Client: What chemical problem does this site on an avidin family protein pose?

Consultant: It mixes aromatic and aliphatic side chains with loops bearing charged ones. An antibody must cover the greasy surface while leaving polar groups either water or a partner. The structures and changes in binding discussed here are computed predictions, unconfirmed by measurement.

Client: The target is: MQWLGTWKNQYGSILRITRDEASQIAGTFETALRDSSFFGDVRPVIGVHSGNCIGFAFCTSDAADGAIATFSGRLVEGQLQTVWHVVANKPSWPHAVMTNADTFERA

The starting antibody Fv, numbered sequentially along each chain, is: VH: EVQLVQSGAEVKKPGSSVKVSCKASGYTFILAIFHWVRQAPGQGLEWIGEIIMQNGETNYNQKFKDRATLTVDKSTSTAYMELSSLRSEDTAVYYCARSNFFGPSFDSLQIWGQGTLVTVSS VL: DIQMTQSPSSVSASVGDRVTITCKASQGIDNYFAWYQQKPGKSPKLLIYANNKLASGVPSRFSDSGSGTDFTLTISSLQPEDFATYFCQQNYDDLSTFGGGTKVEIK

Here is the predicted structure of the unmutated complex.
Amino acid sequence: MQWLGTWKNQYGSILRITRDEASQIAGTFETALRDSSFFGDVRPVIGVHSGNCIGFAFCTSDAADGAIATFSGRLVEGQLQTVWHVVANKPSWPHAVMTNADTFERA
Amino acid sequence: EVQLVQSGAEVKKPGSSVKVSCKASGYTFILAIFHWVRQAPGQGLEWIGEIIMQNGETNYNQKFKDRATLTVDKSTSTAYMELSSLRSEDTAVYYCARSNFFGPSFDSLQIWGQGTLVTVSS
Amino acid sequence: DIQMTQSPSSVSASVGDRVTITCKASQGIDNYFAWYQQKPGKSPKLLIYANNKLASGVPSRFSDSGSGTDFTLTISSLQPEDFATYFCQQNYDDLSTFGGGTKVEIK
Repeated sequence: MQWLGTWKNQYGSILRITRDEASQIAGTFETALRDSSFFGDVRPVIGVHSGNCIGFAFCTSDAADGAIATFSGRLVEGQLQTVWHVVANKPSWPHAVMTNADTFERA
Repeated sequence: EVQLVQSGAEVKKPGSSVKVSCKASGYTFILAIFHWVRQAPGQGLEWIGEIIMQNGETNYNQKFKDRATLTVDKSTSTAYMELSSLRSEDTAVYYCARSNFFGPSFDSLQIWGQGTLVTVSS
Repeated sequence: DIQMTQSPSSVSASVGDRVTITCKASQGIDNYFAWYQQKPGKSPKLLIYANNKLASGVPSRFSDSGSGTDFTLTISSLQPEDFATYFCQQNYDDLSTFGGGTKVEIK
């Protein structure tokens, strides 16, 4: 199983895995969401894998908000199927965890 | 491109309720947060509250907590604000606006609806 | 509640002038802060967020400075389209508040 390369989710956002060493990955994530304040930002990604399973994460570029996105997923017939969580450190949302699913295809 | 299109102007009597809709057209990200902000004639902006599109969680300005109800309909990408027990001082333009849950611009209002004039007749 | 005290309430200026608008928060708000522009009969428009990050399409003549409690919006060379009302907003706590606004008028 090779994780290296470019993956595209259902919204067109891009995960690039550029290093895979000792079951650890590194790369970048870039959102396709044009109405996001993060549009155009390329975010460093780190993660790990075991067999057909992978986990990876990235944070906001200036960490002022203290926000993290994490993905847990597995490869099923060439499609990376993930569940993700986004949390932000803000007083009005102290327990808010946004959760959903993304699928990634090889690009 | 995302646009927020609000329902039309309303004239209401004191003591009644109004429900304003805000439909997101184009692409709407599931992490969107919809805010409601009002502006009385010649006055500044007053935040009413916010609602997360994905799960319907809300935060309200305490001033409006007992009279305002925010809801979303994910199937139509529409947010709603209902304000009850209307008074003449509730006469204002009511705006919906959108922010993103994730990132340093959290709660900054990137996209605004056109506004809905609500007039509470004396 | 965190009060946002905005000054001046109005300023009369000519095309080409440098215009400065200030907002003071009643307590520290870190970088949970934004500036908006509103033209008559129109919705507000995001200008700057999170300490000098320009919203998409906002010209570079707009900038802000400050942190904590004191924030300043600067228009380096006023253009005809900049005559409008400007609002600051804090979004630090679970109650967002706006400054009272500053009307920038033609002299």

Is a design with heavy-chain E to I at position 57, heavy-chain F to T at position 101 and light-chain Y to H at position 49 an upgrade?

Consultant: No, it's a predicted downgrade. Originally, heavy-chain E57 rests against target W93, and F101 against target V86, W93, A96 and M98; light-chain Y49 has no steady contact. The variant cannot be placed reliably. Small, polar threonine may cover that greasy patch poorly, but no swap is isolated.

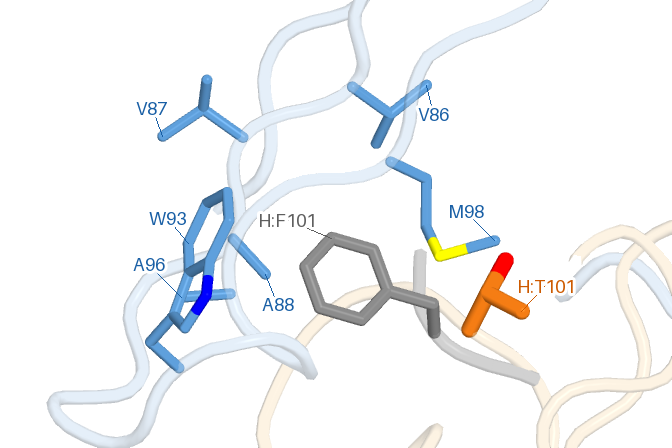
Heavy-chain F to T at position 101 near target V86, W93 and M98, with the old side chain gray, the new orange and target residues blue. In every panel, a dashed line is a polar contact in that particular model; some don't hold up in repeat predictions, and the text doesn't count them.

Client: Do heavy-chain R to L at position 98, heavy-chain F to N at position 102 and light-chain N to D at position 91 weaken binding?

Consultant: Yes, they are predicted to. Heavy-chain R98 forms a salt bridge with target D35, F102 nestles among target residues including F58, I68 and V86, and the light-chain N91 backbone hydrogen-bonds to target K90. The new geometry is uncertain; losing either the charge or the ring could matter.

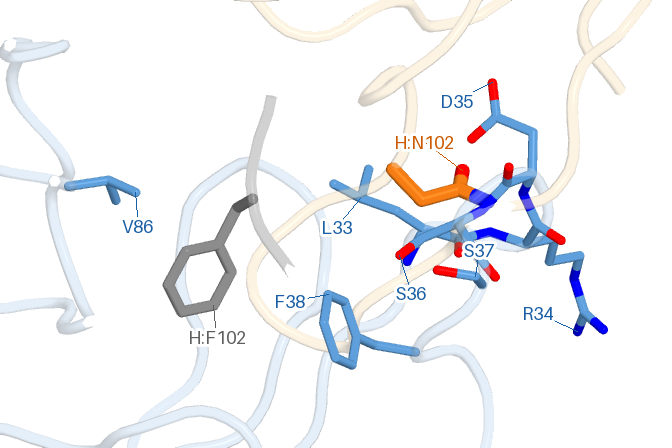
Heavy-chain F to N at position 102, overlaid on the earlier pose, near target D35, F38 and V86.

Client: What do heavy-chain F to Y at position 29 and P to K at position 104 do to the interaction?

Consultant: They loosen it in the model. Heavy-chain F29 lies against target L33, and P104 against target F38 and D62. Without a dependable new pose, the cause stays open.

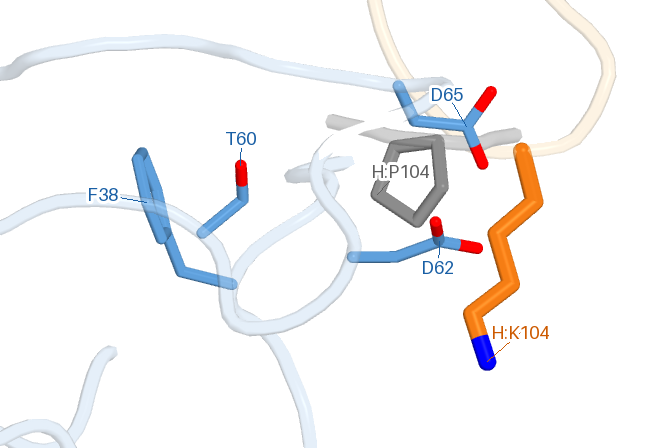
Heavy-chain P to K at position 104 near target F38 and D62.

Client: Is heavy-chain I to L at position 30 with light-chain N to S at position 31 an upgrade?

Consultant: No, a computed downgrade. Heavy-chain I30 touches target W84, while light-chain N31 has no regular partner. Leucine's different branching may fit less well, but its placement is unresolved.

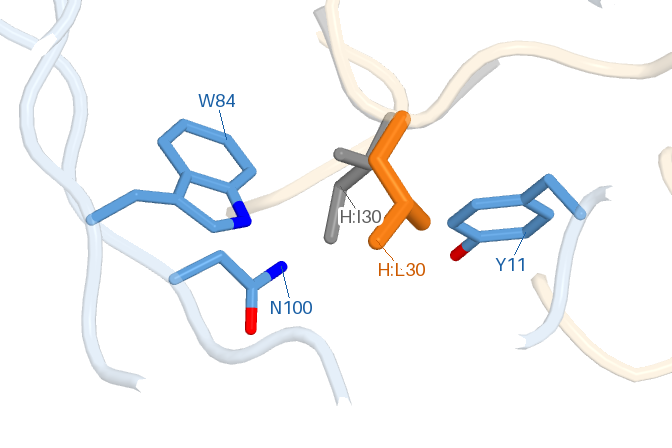
Heavy-chain I to L at position 30 near target Y11, W84 and N100.

Client: Does heavy-chain P to K at position 104 with light-chain D to S at position 93 weaken binding?

Consultant: Yes, in the prediction. The proline against target F38 and D62 goes, along with an aspartate that only grazes target K90 and S92. No trustworthy pose shows which loss matters.

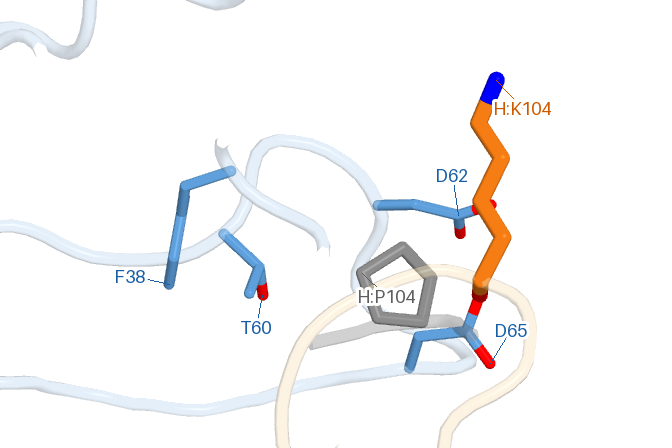
Heavy-chain P to K at position 104 beside target F38, T60, D62 and D65.

Client: Say what heavy-chain F to I at position 102 with P to K at position 104 does.

Consultant: It loosens the modelled interaction. Both original residues touch target F38, and the new contacts are unclear. Isoleucine keeps the greasiness but may lack the ring's reach, though lysine confounds that reading.

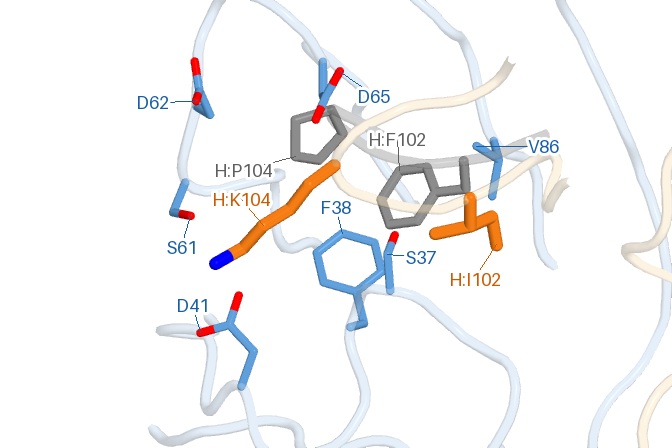
Heavy-chain F to I at position 102 and P to K at position 104 near target F38, D62 and V86.

Client: Is heavy-chain S to I at position 105 with light-chain D to S at position 94 an upgrade?

Consultant: No, an expected downgrade, so the start remains the incumbent. Heavy-chain S105 merely brushes target S37 and D65, as light-chain D94 does target S92. Those marginal contacts don't explain the result, and the variant has no reliable pose.

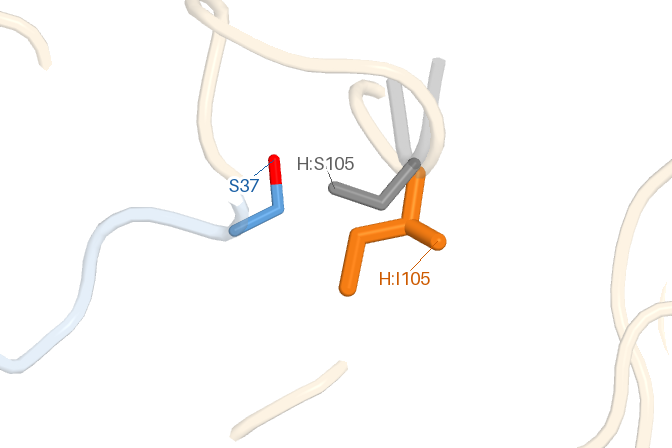
Heavy-chain S to I at position 105 near target S37.

Client: Do heavy-chain I to P at position 52, Q to L at position 54 and S to A at position 108 weaken binding?

Consultant: No, they strengthen predicted binding, and this design becomes the incumbent. Proline keeps isoleucine's contact with target M98 and trades W93 for H95. Glutamine's contact with target M98 and hydrogen bond to the T99 backbone give way to leucine lying against W84 and N100. Heavy-chain position 108 has no steady contact either way.

Nearby, the heavy-chain E57 backbone gains a hydrogen bond to target H95, although heavy-chain I30 leaves target W84. Nonpolar side chains plausibly suit this ring-rich patch, but the swaps share the credit.

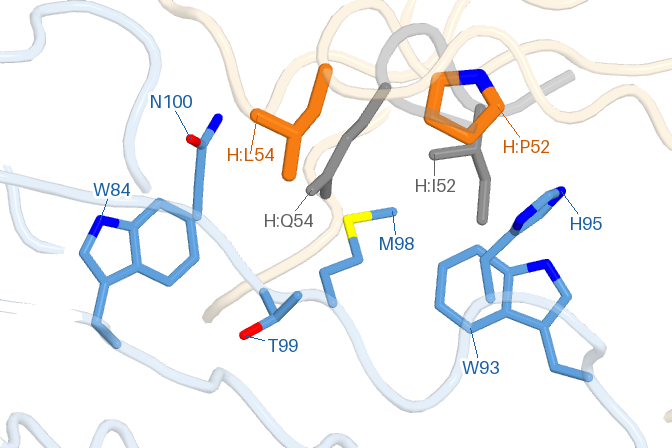
Heavy-chain I to P at position 52 and Q to L at position 54 near target W84, H95, M98 and N100.

Client: What do heavy-chain F to Y at position 29 and I to F at position 33 do?

Consultant: They tighten the computed interaction, and both carry forward. In the incumbent's model, heavy-chain F29 touches target L33, D35 and S36; tyrosine keeps only L33. Heavy-chain I33 meets target W93, whereas phenylalanine also reaches H95 and M98. That broader ring coverage is a likely contributor.

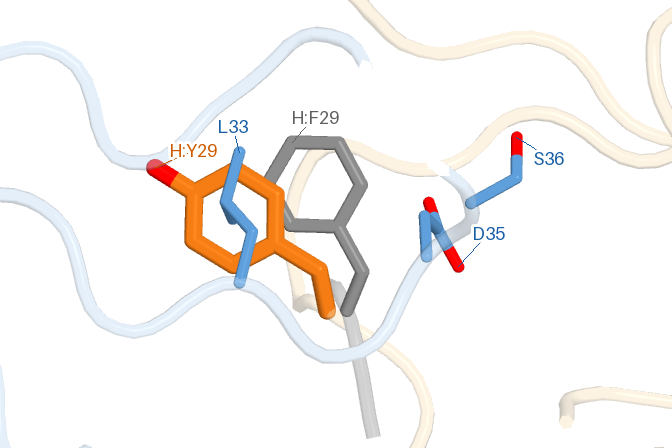
Heavy-chain F to Y at position 29 near target L33, D35 and S36.

Client: Is heavy-chain F to Y at position 102 with light-chain N to Y at position 91 an upgrade?

Consultant: No, it's a predicted sideways move, so the incumbent stays. The pose shifts: heavy-chain Y102 leaves target T60, A67, I68 and A69, keeps V86, meets A88, W93 and M98, and hydrogen-bonds with S37 and the H95 backbone. Gains may offset losses. Light-chain position 91 still holds target K90 through its own backbone.

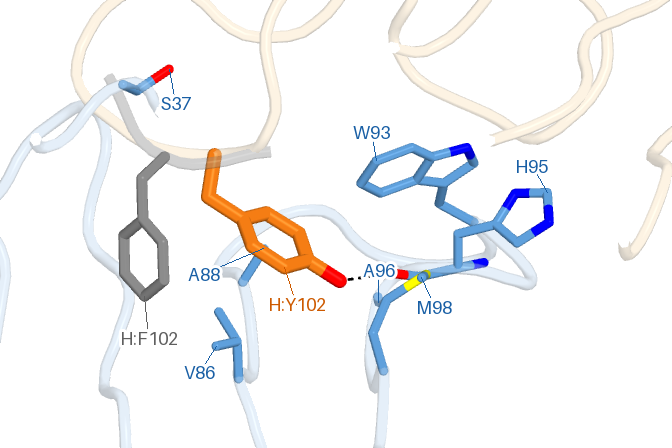
Heavy-chain F to Y at position 102 near target S37, V86, W93 and H95.

Client: Do heavy-chain F to Y at position 102, heavy-chain D to N at position 107 and light-chain D to S at position 93 weaken binding?

Consultant: No, modelled binding looks unaffected, and none is kept. Here tyrosine retains target T60 and A67, exchanging I68, A69 and V86 for S37 and F38. Neutral asparagine loses the salt bridge to target K90, while light-chain position 93 remains peripheral. That bridge may be dispensable, or its loss compensated.

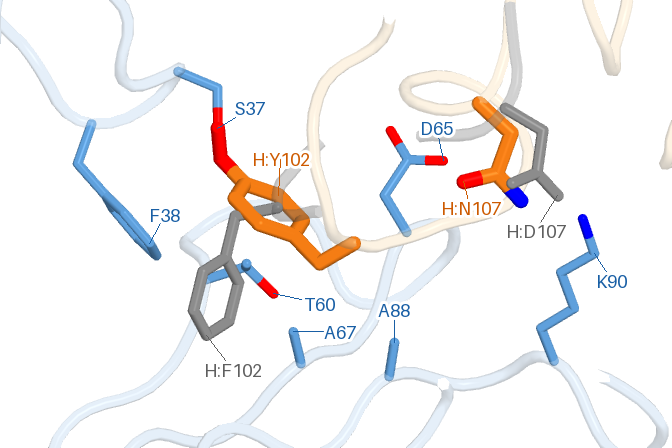
Heavy-chain F to Y at position 102 and D to N at position 107 near target F38, T60 and K90, with the old binder overlaid on the new pose.

Client: Say what heavy-chain N to L at position 100 with Q to N at position 110 does.

Consultant: It tightens the predicted interaction, giving a new incumbent. Heavy-chain position 100 trades a hydrogen bond to target D35 for contact with target L33, and position 110 loses a faint touch on target S36. Burying nonpolar surface may be worth more than a hydrogen bond that water can replace, though neither swap appears alone.

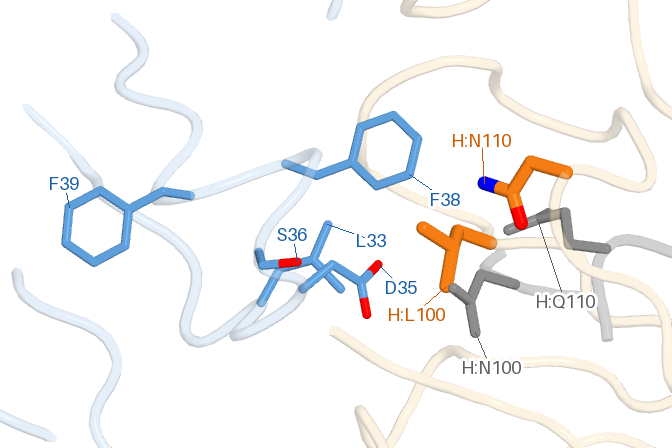
Heavy-chain N to L at position 100 and Q to N at position 110 near target L33, D35 and S36.

Client: Is heavy-chain P to L at position 52 with light-chain K to N at position 53 an upgrade?

Consultant: No, it's a large predicted downgrade. The proline sits against target H95, and the lysine hydrogen-bonds to the target S61 backbone. No convincing pose emerges. Leucine might disturb the loop's shape, or asparagine might be too short to reach.

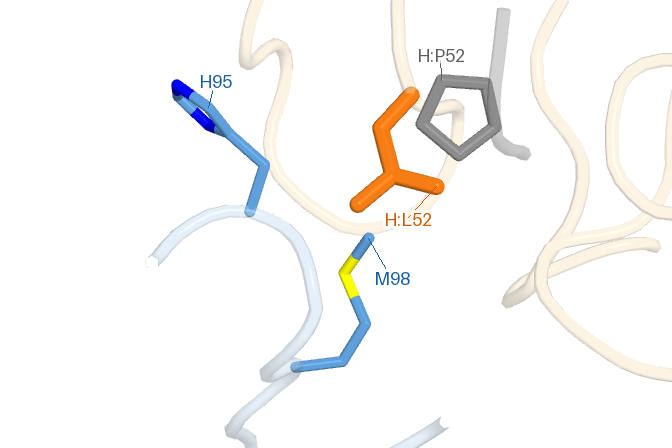
Heavy-chain P to L at position 52 near target H95 and M98.

Client: Do heavy-chain Y to I at position 27 and F to I at position 102 weaken binding?

Consultant: Yes, computed binding falls, and the incumbent stands. The first swap loses contact with target R34. The second replaces a ring seated among target F58, T60, A67, I68, A69 and V86 with a side chain that only skims F38 and T60, suggesting an underfilled pocket.

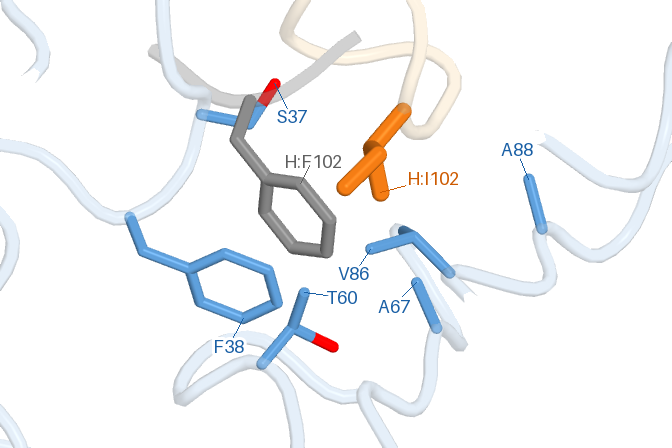
Heavy-chain F to I at position 102 near target F38, T60 and V86, with the old binder overlaid on the new pose.

Client: What do heavy-chain P to K at position 104, light-chain Y to W at position 32 and light-chain S to Y at position 96 do?

Consultant: They tighten the modelled interaction and are kept. Lysine gives up proline's contact with target F38, hydrogen-bonds to the F39 backbone and lies against D41. Tryptophan loses tyrosine's hydrogen bonds to the target D65 and N89 backbones, but covers D65 as well as A64 and K90. Light-chain Y96 hydrogen-bonds to target K90, where the shorter serine has no steady contact.

The same lysine appears in losing designs, so the light-chain swaps or the accumulated changes may make the difference.

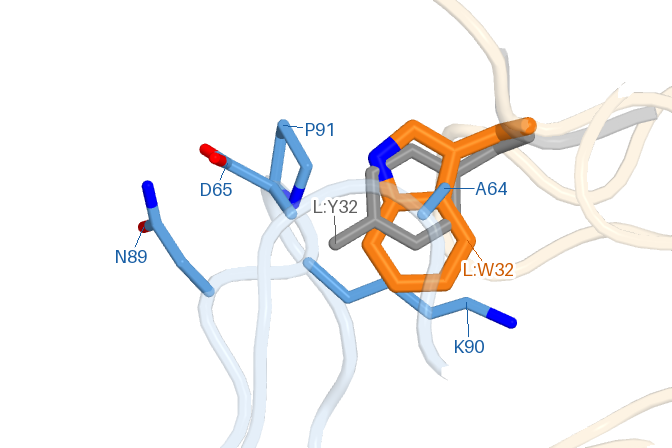
Light-chain Y to W at position 32 near target A64, D65, N89 and K90.

Client: Which design is best overall?

Consultant: That one, predicted to bind far better than the start, with moderate confidence in its interface: VH: EVQLVQSGAEVKKPGSSVKVSCKASGYTYILAFFHWVRQAPGQGLEWIGEIPMLNGETNYNQKFKDRATLTVDKSTSTAYMELSSLRSEDTAVYYCARSLFFGKSFDALNIWGQGTLVTVSS VL: DIQMTQSPSSVSASVGDRVTITCKASQGIDNWFAWYQQKPGKSPKLLIYANNKLASGVPSRFSDSGSGTDFTLTISSLQPEDFATYFCQQNYDDLYTFGGGTKVEIK

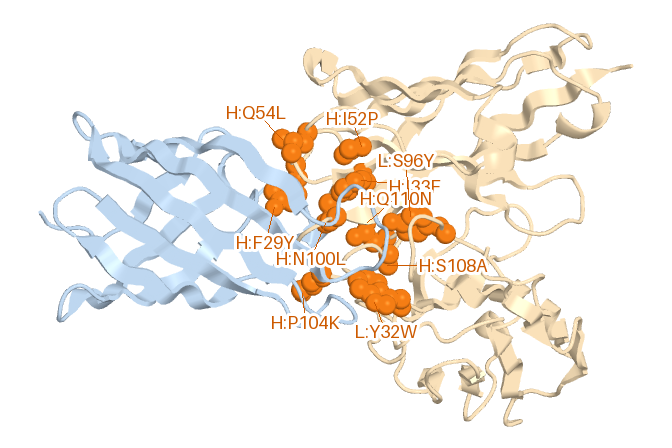
The whole final complex, target pale blue and binder pale orange, with side chains that differ from the start as orange spheres.

Client: What does this target want from a binder?

Consultant: The predictions favor an aromatic core: heavy-chain F102 against target F58, I68 and V86, with heavy-chain F101 and F33 over target W93 and M98. Around it they favor nonpolar heavy-chain P52, L54 and L100, which meet target H95, M98 and F38 respectively.

At the rim they favor light-chain W32 covering target K90, with hydrogen bonds to that lysine from light-chain Y96 and the N91 backbone. Heavy-chain R98 supplies a positive charge for target D35, and light-chain K53 a long donor for the target S61 backbone.

They disfavor designs that remove the rings at heavy-chain positions 101 or 102, although tyrosine at 102 appears tolerated, and especially the pairing of heavy-chain L52 with light-chain N53. Because the swaps come in groups, each single-position preference remains an inference.